Designing a minibinder for the Gnk2-homologous domain of Arabidopsis thaliana cysteine-rich receptor-like protein kinase 10

Target sequence: TYVYHTCQNTANYTSNSTYNNNLKTLLASLSSRNASYSTGFQNATVGQAPDRVTGLFNCRGDVSTEVCRRCVSFAVNDTLTRCPNQKEATLYYDECVLRYSNQNI

Starting minibinder, 89 residues: LKKHKKRPFRIYHQFEDKNGKILTLNVFVKGFDDSKAETREEILKEFERVLEEQAGYSEEAKNALKVFKSLSDSQKEKILKEIEWQIRR

In silico complex, binder last:
């Protein structure tokens, strides 16, 4: 369940940008079937500066692999609604957190 | 009822020191004792205790402990929020 989020309004991207493509690739990798839901943590970096995006998910230590997977899948879809065209976002849910940024995280 | 220890959780954060160098704190935390970590100070103390124990057999933990000890109070706030989120009900 959603708890809160932050977006960075001063760093935007456009829908056809290399950054958007890299973000979509990042989010797809974090929500893939093979992502590290059993450990509850995975980070990834896509692209090169200035279009580099870094992101991660981190699940609570007391949730199952399946709960982690469902939370991350929801968060990936939810973040595009809550932080449209933002280069940075952090979203906290009851079971997981999703973060991405063009900077260090 | 048997209280399950939490599944090991990862703490990952990057920080910048005063010289612009990037420090990465990246460690699986095992054996964190929620019952000894109710105040913010107790949480950080328990985190450090666990890292010290793990540093005896884990290079990851040894490196994390070194980074953690070098952090300012404001930088440690980031770690504290992650731990609080991990141990909350």
């Amino acid at each position: 369940t959603y708890v809160y989020h932050t977006c960075q309004n001063t760093a935007n991207y456009t829908s056809n940008s290399t950054y958007n493509n890299n973000l979509k690739t990042l989010l797809a990798s974090l929500s893939s079937r093979n992502a590290s839901y059993s450990t509850g943590f995975q980070n990834a970096t896509v692209g090169q500066a200035p279009d580099r995006v870094t992101g991660l998910f981190n699940c609570r230590g007391d949730v199952s692999t399946e709960v982690c997977r469902r939370c991350v899948s929801f968060a990936v879809n939810d973040t595009l609604t809550r932080c449209p065209n933002q280069k940075e976002a952090t979203l906290y849910y009851d079971e997981c957190v999703l973060r991405y940024s063009n900077q260090n995280i | 009822l048997k209280k399950h220890k939490k599944r090991p959780f990862r703490i990952y954060h990057q920080f910048e020191d005063k010289n612009g160098k990037i420090l990465t704190l990246n460690v699986f935390v095992k054996g964190f004792d929620d019952s000894k970590a109710e105040t913010r100070e107790e949480i950080l103390k328990e985190f450090e205790r666990v890292l010290e124990e793990q540093a005896g057999y884990s290079e990851e933990a040894k490196n994390a402990l070194k980074v953690f000890k070098s952090l300012s109070d404001s930088q440690k706030e980031k770690i504290l929020k992650e731990i609080e989120w991990q141990i909350r009900r």

The target site combines strand residues, including F41, L56, Y92, V97 and R99, with loop residues such as R60, G61, D94, N104 and I105. The binder meets it mainly through its first strand and third helix. All structures and outcomes here come from computation, and none reflects a measured affinity. Mutations are always in the binder, and each candidate is compared with the current lead, initially the starting design.

1. What does V27->T/Q86->N do? V27, on the second strand, has no lasting target contact, while Q86, on the third helix, hydrogen-bonds to the backbone of target G61. Prediction: The modelled interaction gets far weaker, with no reliable pose. The shorter amide may fall short of G61, or threonine may unsettle the fold.

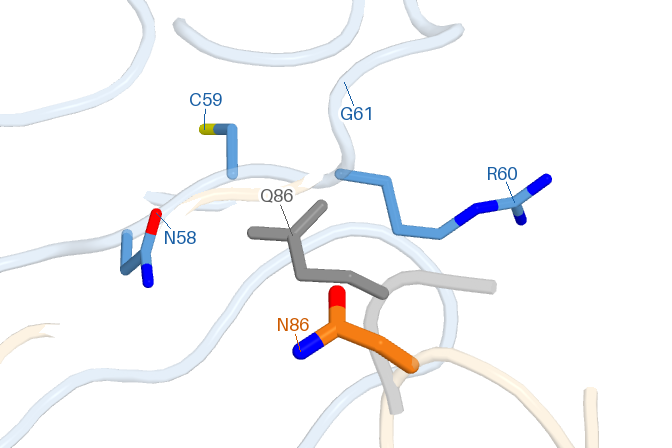
Q86->N beside target N58, C59, R60 and G61, with the old side chain gray, the new one orange and target residues blue. In every panel, a dashed line is a polar contact in that particular model; a bond that most other predictions lack is treated as absent in the text.

2. How about W85->R/Q86->F? Next to Q86, binder W85 rests against target C59, R60, Y92, E95, C96 and V97, and hydrogen-bonds to R60 and the Y93 backbone. Prediction: This is a far poorer predicted binder, and its placement is uncertain. Arginine probably cannot replace the broad indole ring, though F86 may share the blame.

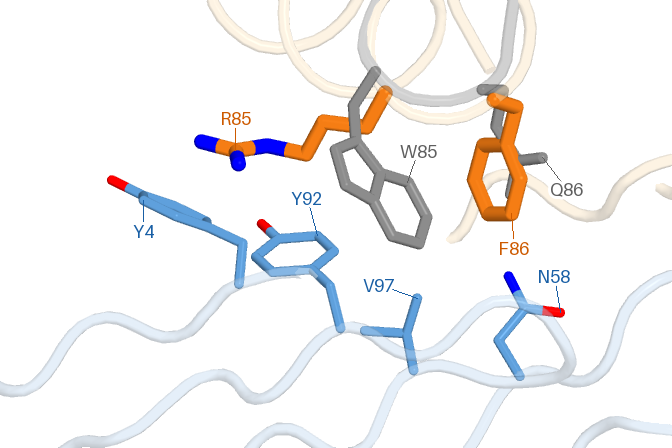
W85->R/Q86->F with target Y4, N58, Y92 and V97, the old binder overlaid on the new pose.

3. What if W85->E alone puts an acid among those same target residues? Prediction: The candidate underperforms badly in silico and finds no convincing pose. This isolates W85, whose large ring likely fills a partly nonpolar hollow unsuited to a charge.

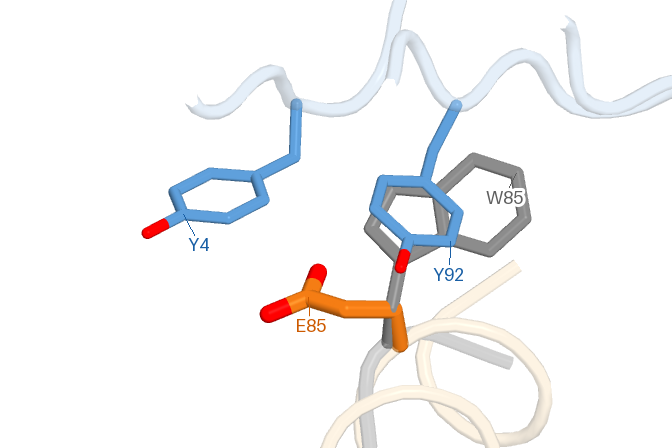
W85->E with target Y4 and Y92, the old binder overlaid on the new pose.

4. What follows from Y12->F/E82->D? Y12, on the first strand, lies against target F41 and L56, and E82, on the third helix, hydrogen-bonds to target Y92. Prediction: The modelled interaction gets stronger, and this becomes the current lead. F12 also reaches target I105, while D82 keeps the Y92 bond and adds a salt bridge to target R99. Shedding a hydroxyl may suit the greasy patch, but either mutation could be responsible.

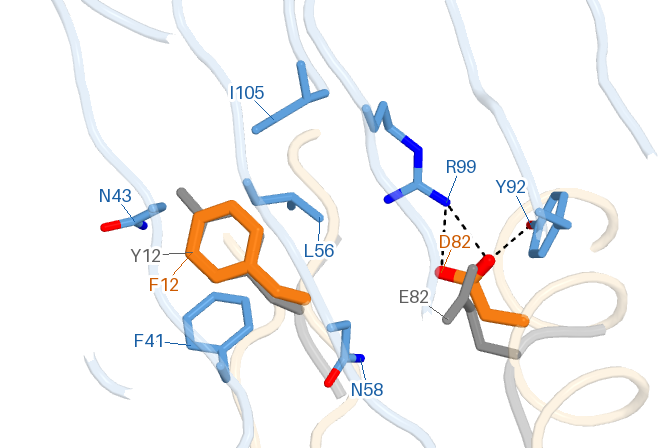
Y12->F/E82->D among target F41, L56, Y92, R99 and I105.

5. What does K81->P do in the third helix, where lysine leans on target Y92? Prediction: Modelled binding is about unchanged, so the current lead stays. Proline only grazes Y92, while binder F12 gains contact with target N43, and binder K78 and R89 gain hydrogen bonds. These shifts may offset one another.

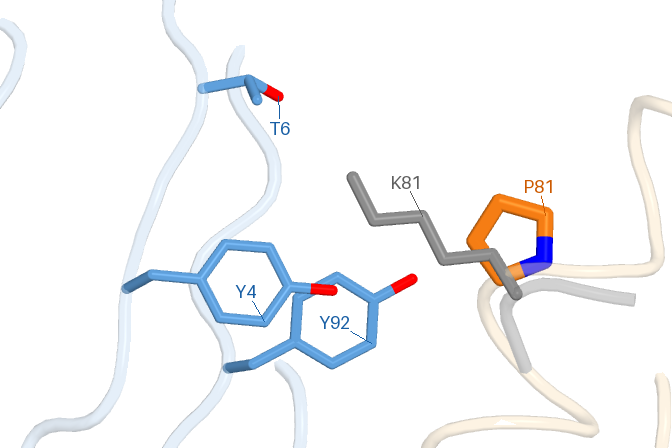
K81->P near target Y4, T6 and Y92.

6. And F12->A/H13->R, on the first strand? F12 sits against target F41, L56 and I105, and H13 hydrogen-bonds to the I105 backbone. Prediction: The pair is predicted to impair binding severely, leaving no dependable pose. Alanine is probably too small to cover the hydrophobic patch, and arginine may add its own penalty.

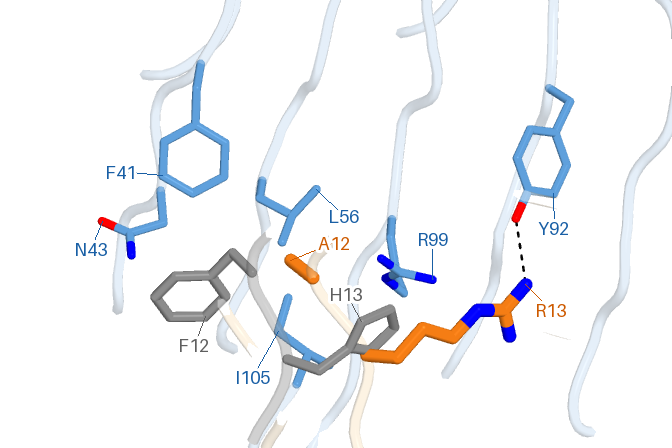
F12->A/H13->R with target F41, L56, R99 and I105.

7. Does I22->P/D82->E matter? I22, on the second strand, brushes target N104, and D82 bonds with target Y92 and R99. Prediction: The candidate performs about the same in silico and is not kept. P22 remains peripheral and E82 holds both partners, suggesting that either acid can serve here.

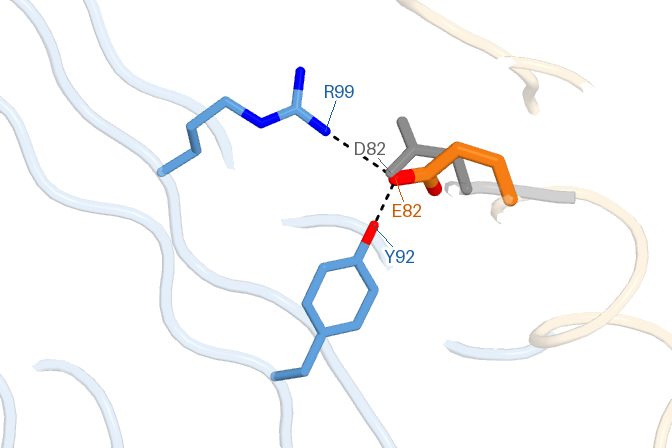
D82->E beside target Y92 and R99.

8. Where does P8->N/Q86->H take us? P8, on the first strand, skims target G61, and Q86 hydrogen-bonds to the backbone of target C59 and G61. Prediction: This is a better predicted binder and becomes the current lead. N8 still hardly meets G61, while the H86 backbone hydrogen-bonds to target R60. Binder K5 gains a salt bridge to target D62, and binder R89 settles against R60, so the benefit may be indirect.

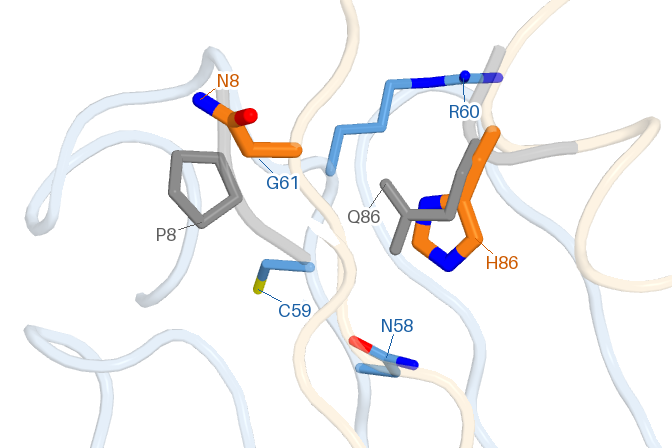
P8->N/Q86->H near target N58, C59, R60 and G61.

9. What does K81->P do in this background, where lysine only grazes target Y92? Prediction: It is predicted to improve binding and joins the current lead. Proline touches Y92 just as lightly, and binder H86 loses its bond to target R60, so the contacts do not explain the gain. Comparison with candidate 5 suggests an effect on helix shape that depends on the surrounding sequence.

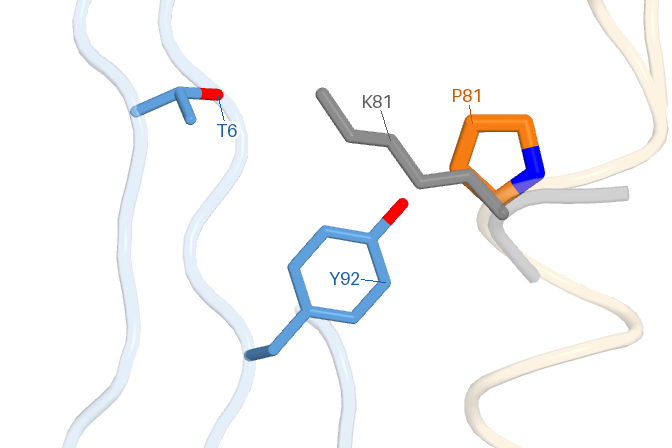
K81->P near target T6 and Y92.

10. How does H13->R/F68->Y fare? H13 bonds to the backbone of target I105, while F68, on the second helix, makes no persistent target contact. Prediction: The modelled interaction gets much weaker. R13 keeps the bond but sits near the like charge of target R99, and Y68 stays off the interface. Repulsion is plausible and would also fit candidate 6, although neither candidate isolates the arginine.

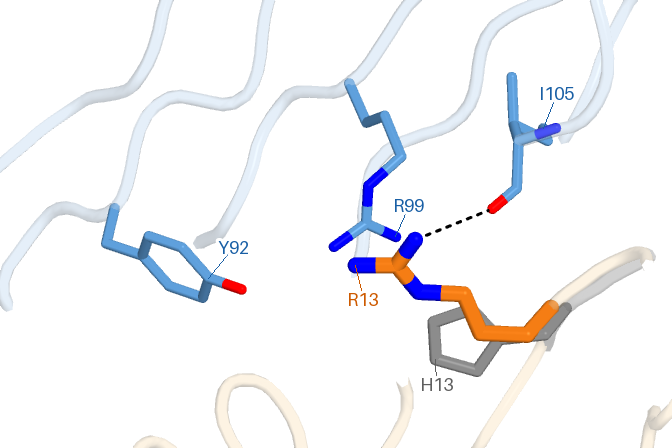
H13->R with target Y92, R99 and I105.

11. What about F28->L/D34->E, on the second strand and a loop, where neither residue steadily touches the target? Prediction: The candidate underperforms in silico. Neither replacement engages the target, yet binder Q14 loses its bond to target I105, and binder W85 loses contact with target V97. Altered packing within the binder may shift its binding face.

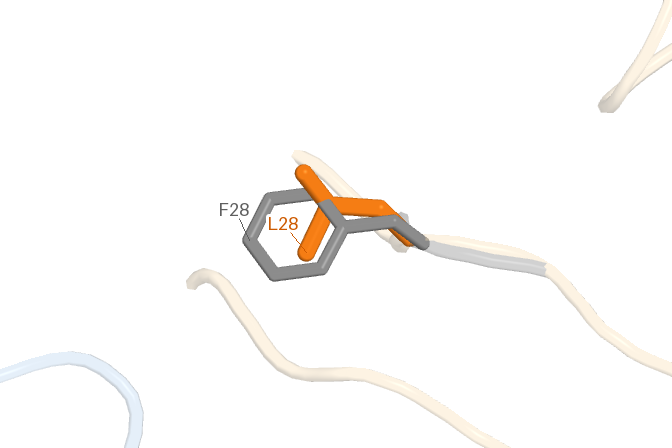
F28->L, with no target residue close enough to draw.

12. What comes of D82->I/R89->Y? D82 pairs with target Y92 and R99. The binder's terminal R89 lies against target R60, despite their like charges, and bonds to the backbone of target D94. Prediction: The result is a much poorer predicted binder. I82 touches target V97 but loses both polar links, while Y89 retains contact with R60 and D94. Binder F12, H13 and Q14 also lose interactions with target I105. Removing the acid may cost more than relieving the repulsion returns.

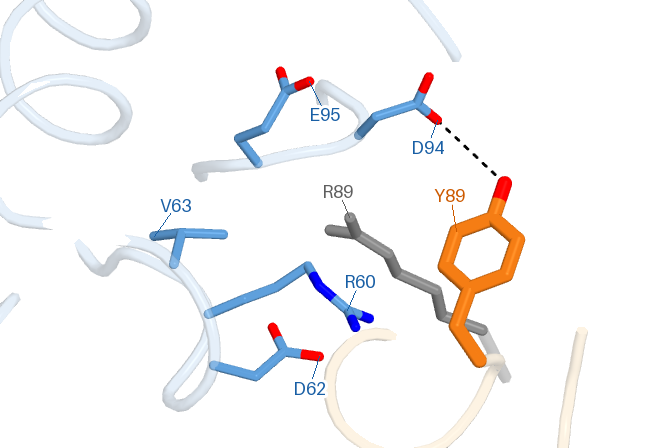
R89->Y among target R60, D62, D94 and E95.

13. What happens with Q14->Y/R89->N? Q14, on the first strand, nestles against target N104 and I105 and bonds to the latter's backbone, while R89 meets target R60 and D94. Prediction: Together they are predicted to impair binding greatly. Y14 hydrogen-bonds to target N43 and I105, but binder F12 loses contact with both, and N89 has no stable partner. The bulky ring may crowd F12, or the shorter terminal side chain may release the tail.

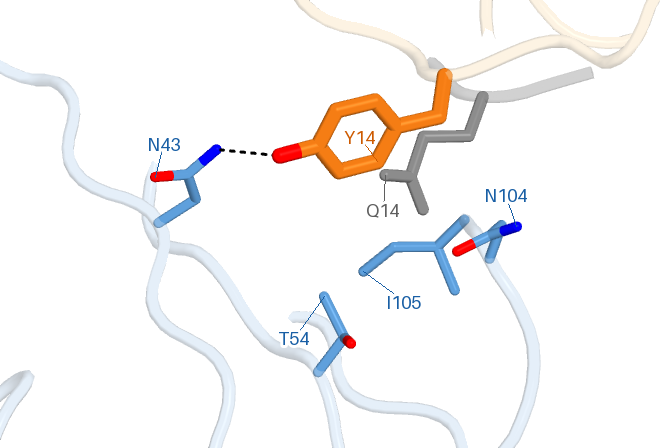
Q14->Y with target N43, T54, N104 and I105.

14. How does N8->K/D82->E compare? N8 lightly touches target G61, and D82 engages target Y92 and R99. Prediction: The modelled interaction gets slightly weaker. K8 remains marginal, and E82 keeps the salt bridge but hydrogen-bonds to target N58 instead of Y92. Since glutamate is tolerated in candidate 7, the small cost may reflect the lysine or the changed background.

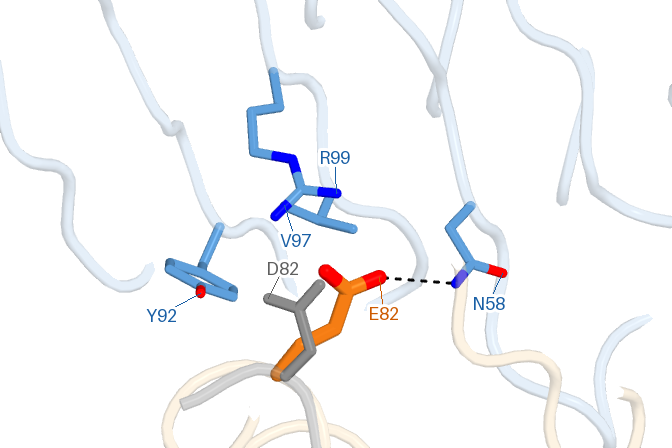
D82->E among target N58, Y92, V97 and R99.

15. What does H13->N do, given histidine's bond to the backbone of target I105? Prediction: Modelled binding holds about level, and the current lead stays. N13 scarcely reaches I105, but binder K78 picks up a bond to that backbone, perhaps compensating.

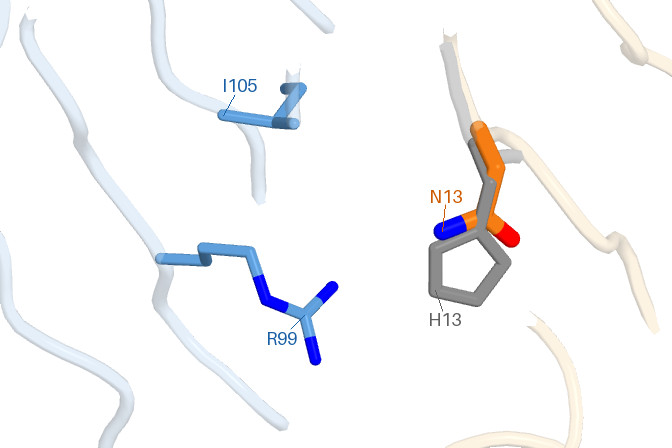
H13->N beside target R99 and I105.

The best design overall is candidate 9, carrying P8->N/Y12->F/K81->P/E82->D/Q86->H. It is a far better predicted binder than the start, with a confidently modelled interface.

Final sequence: LKKHKKRNFRIFHQFEDKNGKILTLNVFVKGFDDSKAETREEILKEFERVLEEQAGYSEEAKNALKVFKSLSDSQKEKILPDIEWHIRR

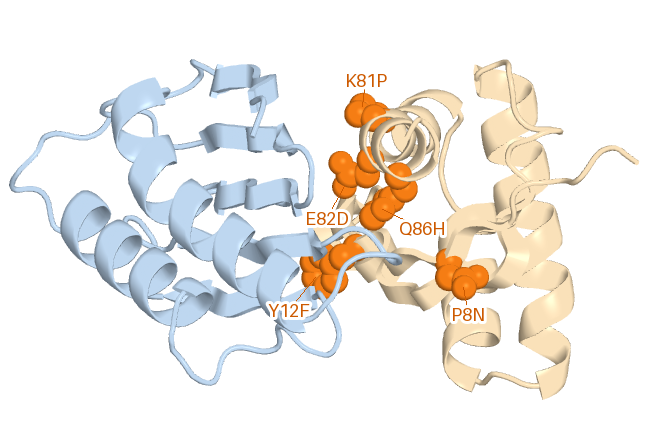
The final complex, with the target pale blue, the binder pale orange and side chains that differ from the start as orange spheres.

What, then, does this target want? The predictions favor tryptophan at binder position 85, against target R60, Y92, E95, C96 and V97, and an aromatic ring at 12, phenylalanine in the best design, over target F41, L56 and I105. They favor an acid at 82, within reach of target R99. Around these, the best design keeps binder R10 against target F41, binder Q14 by target N104 and I105, and binder R89 by target R60 and D94. Position 13 accepts histidine or asparagine, and proline at 81 helps only in the background containing N8 and H86.

The clearest thing to avoid is a charged replacement for W85. Paired mutations also argue, less directly, against alanine at 12, arginine at 13, a bulky ring at 14 and a nonpolar residue at 82. Even changes away from the interface can weaken predicted binding.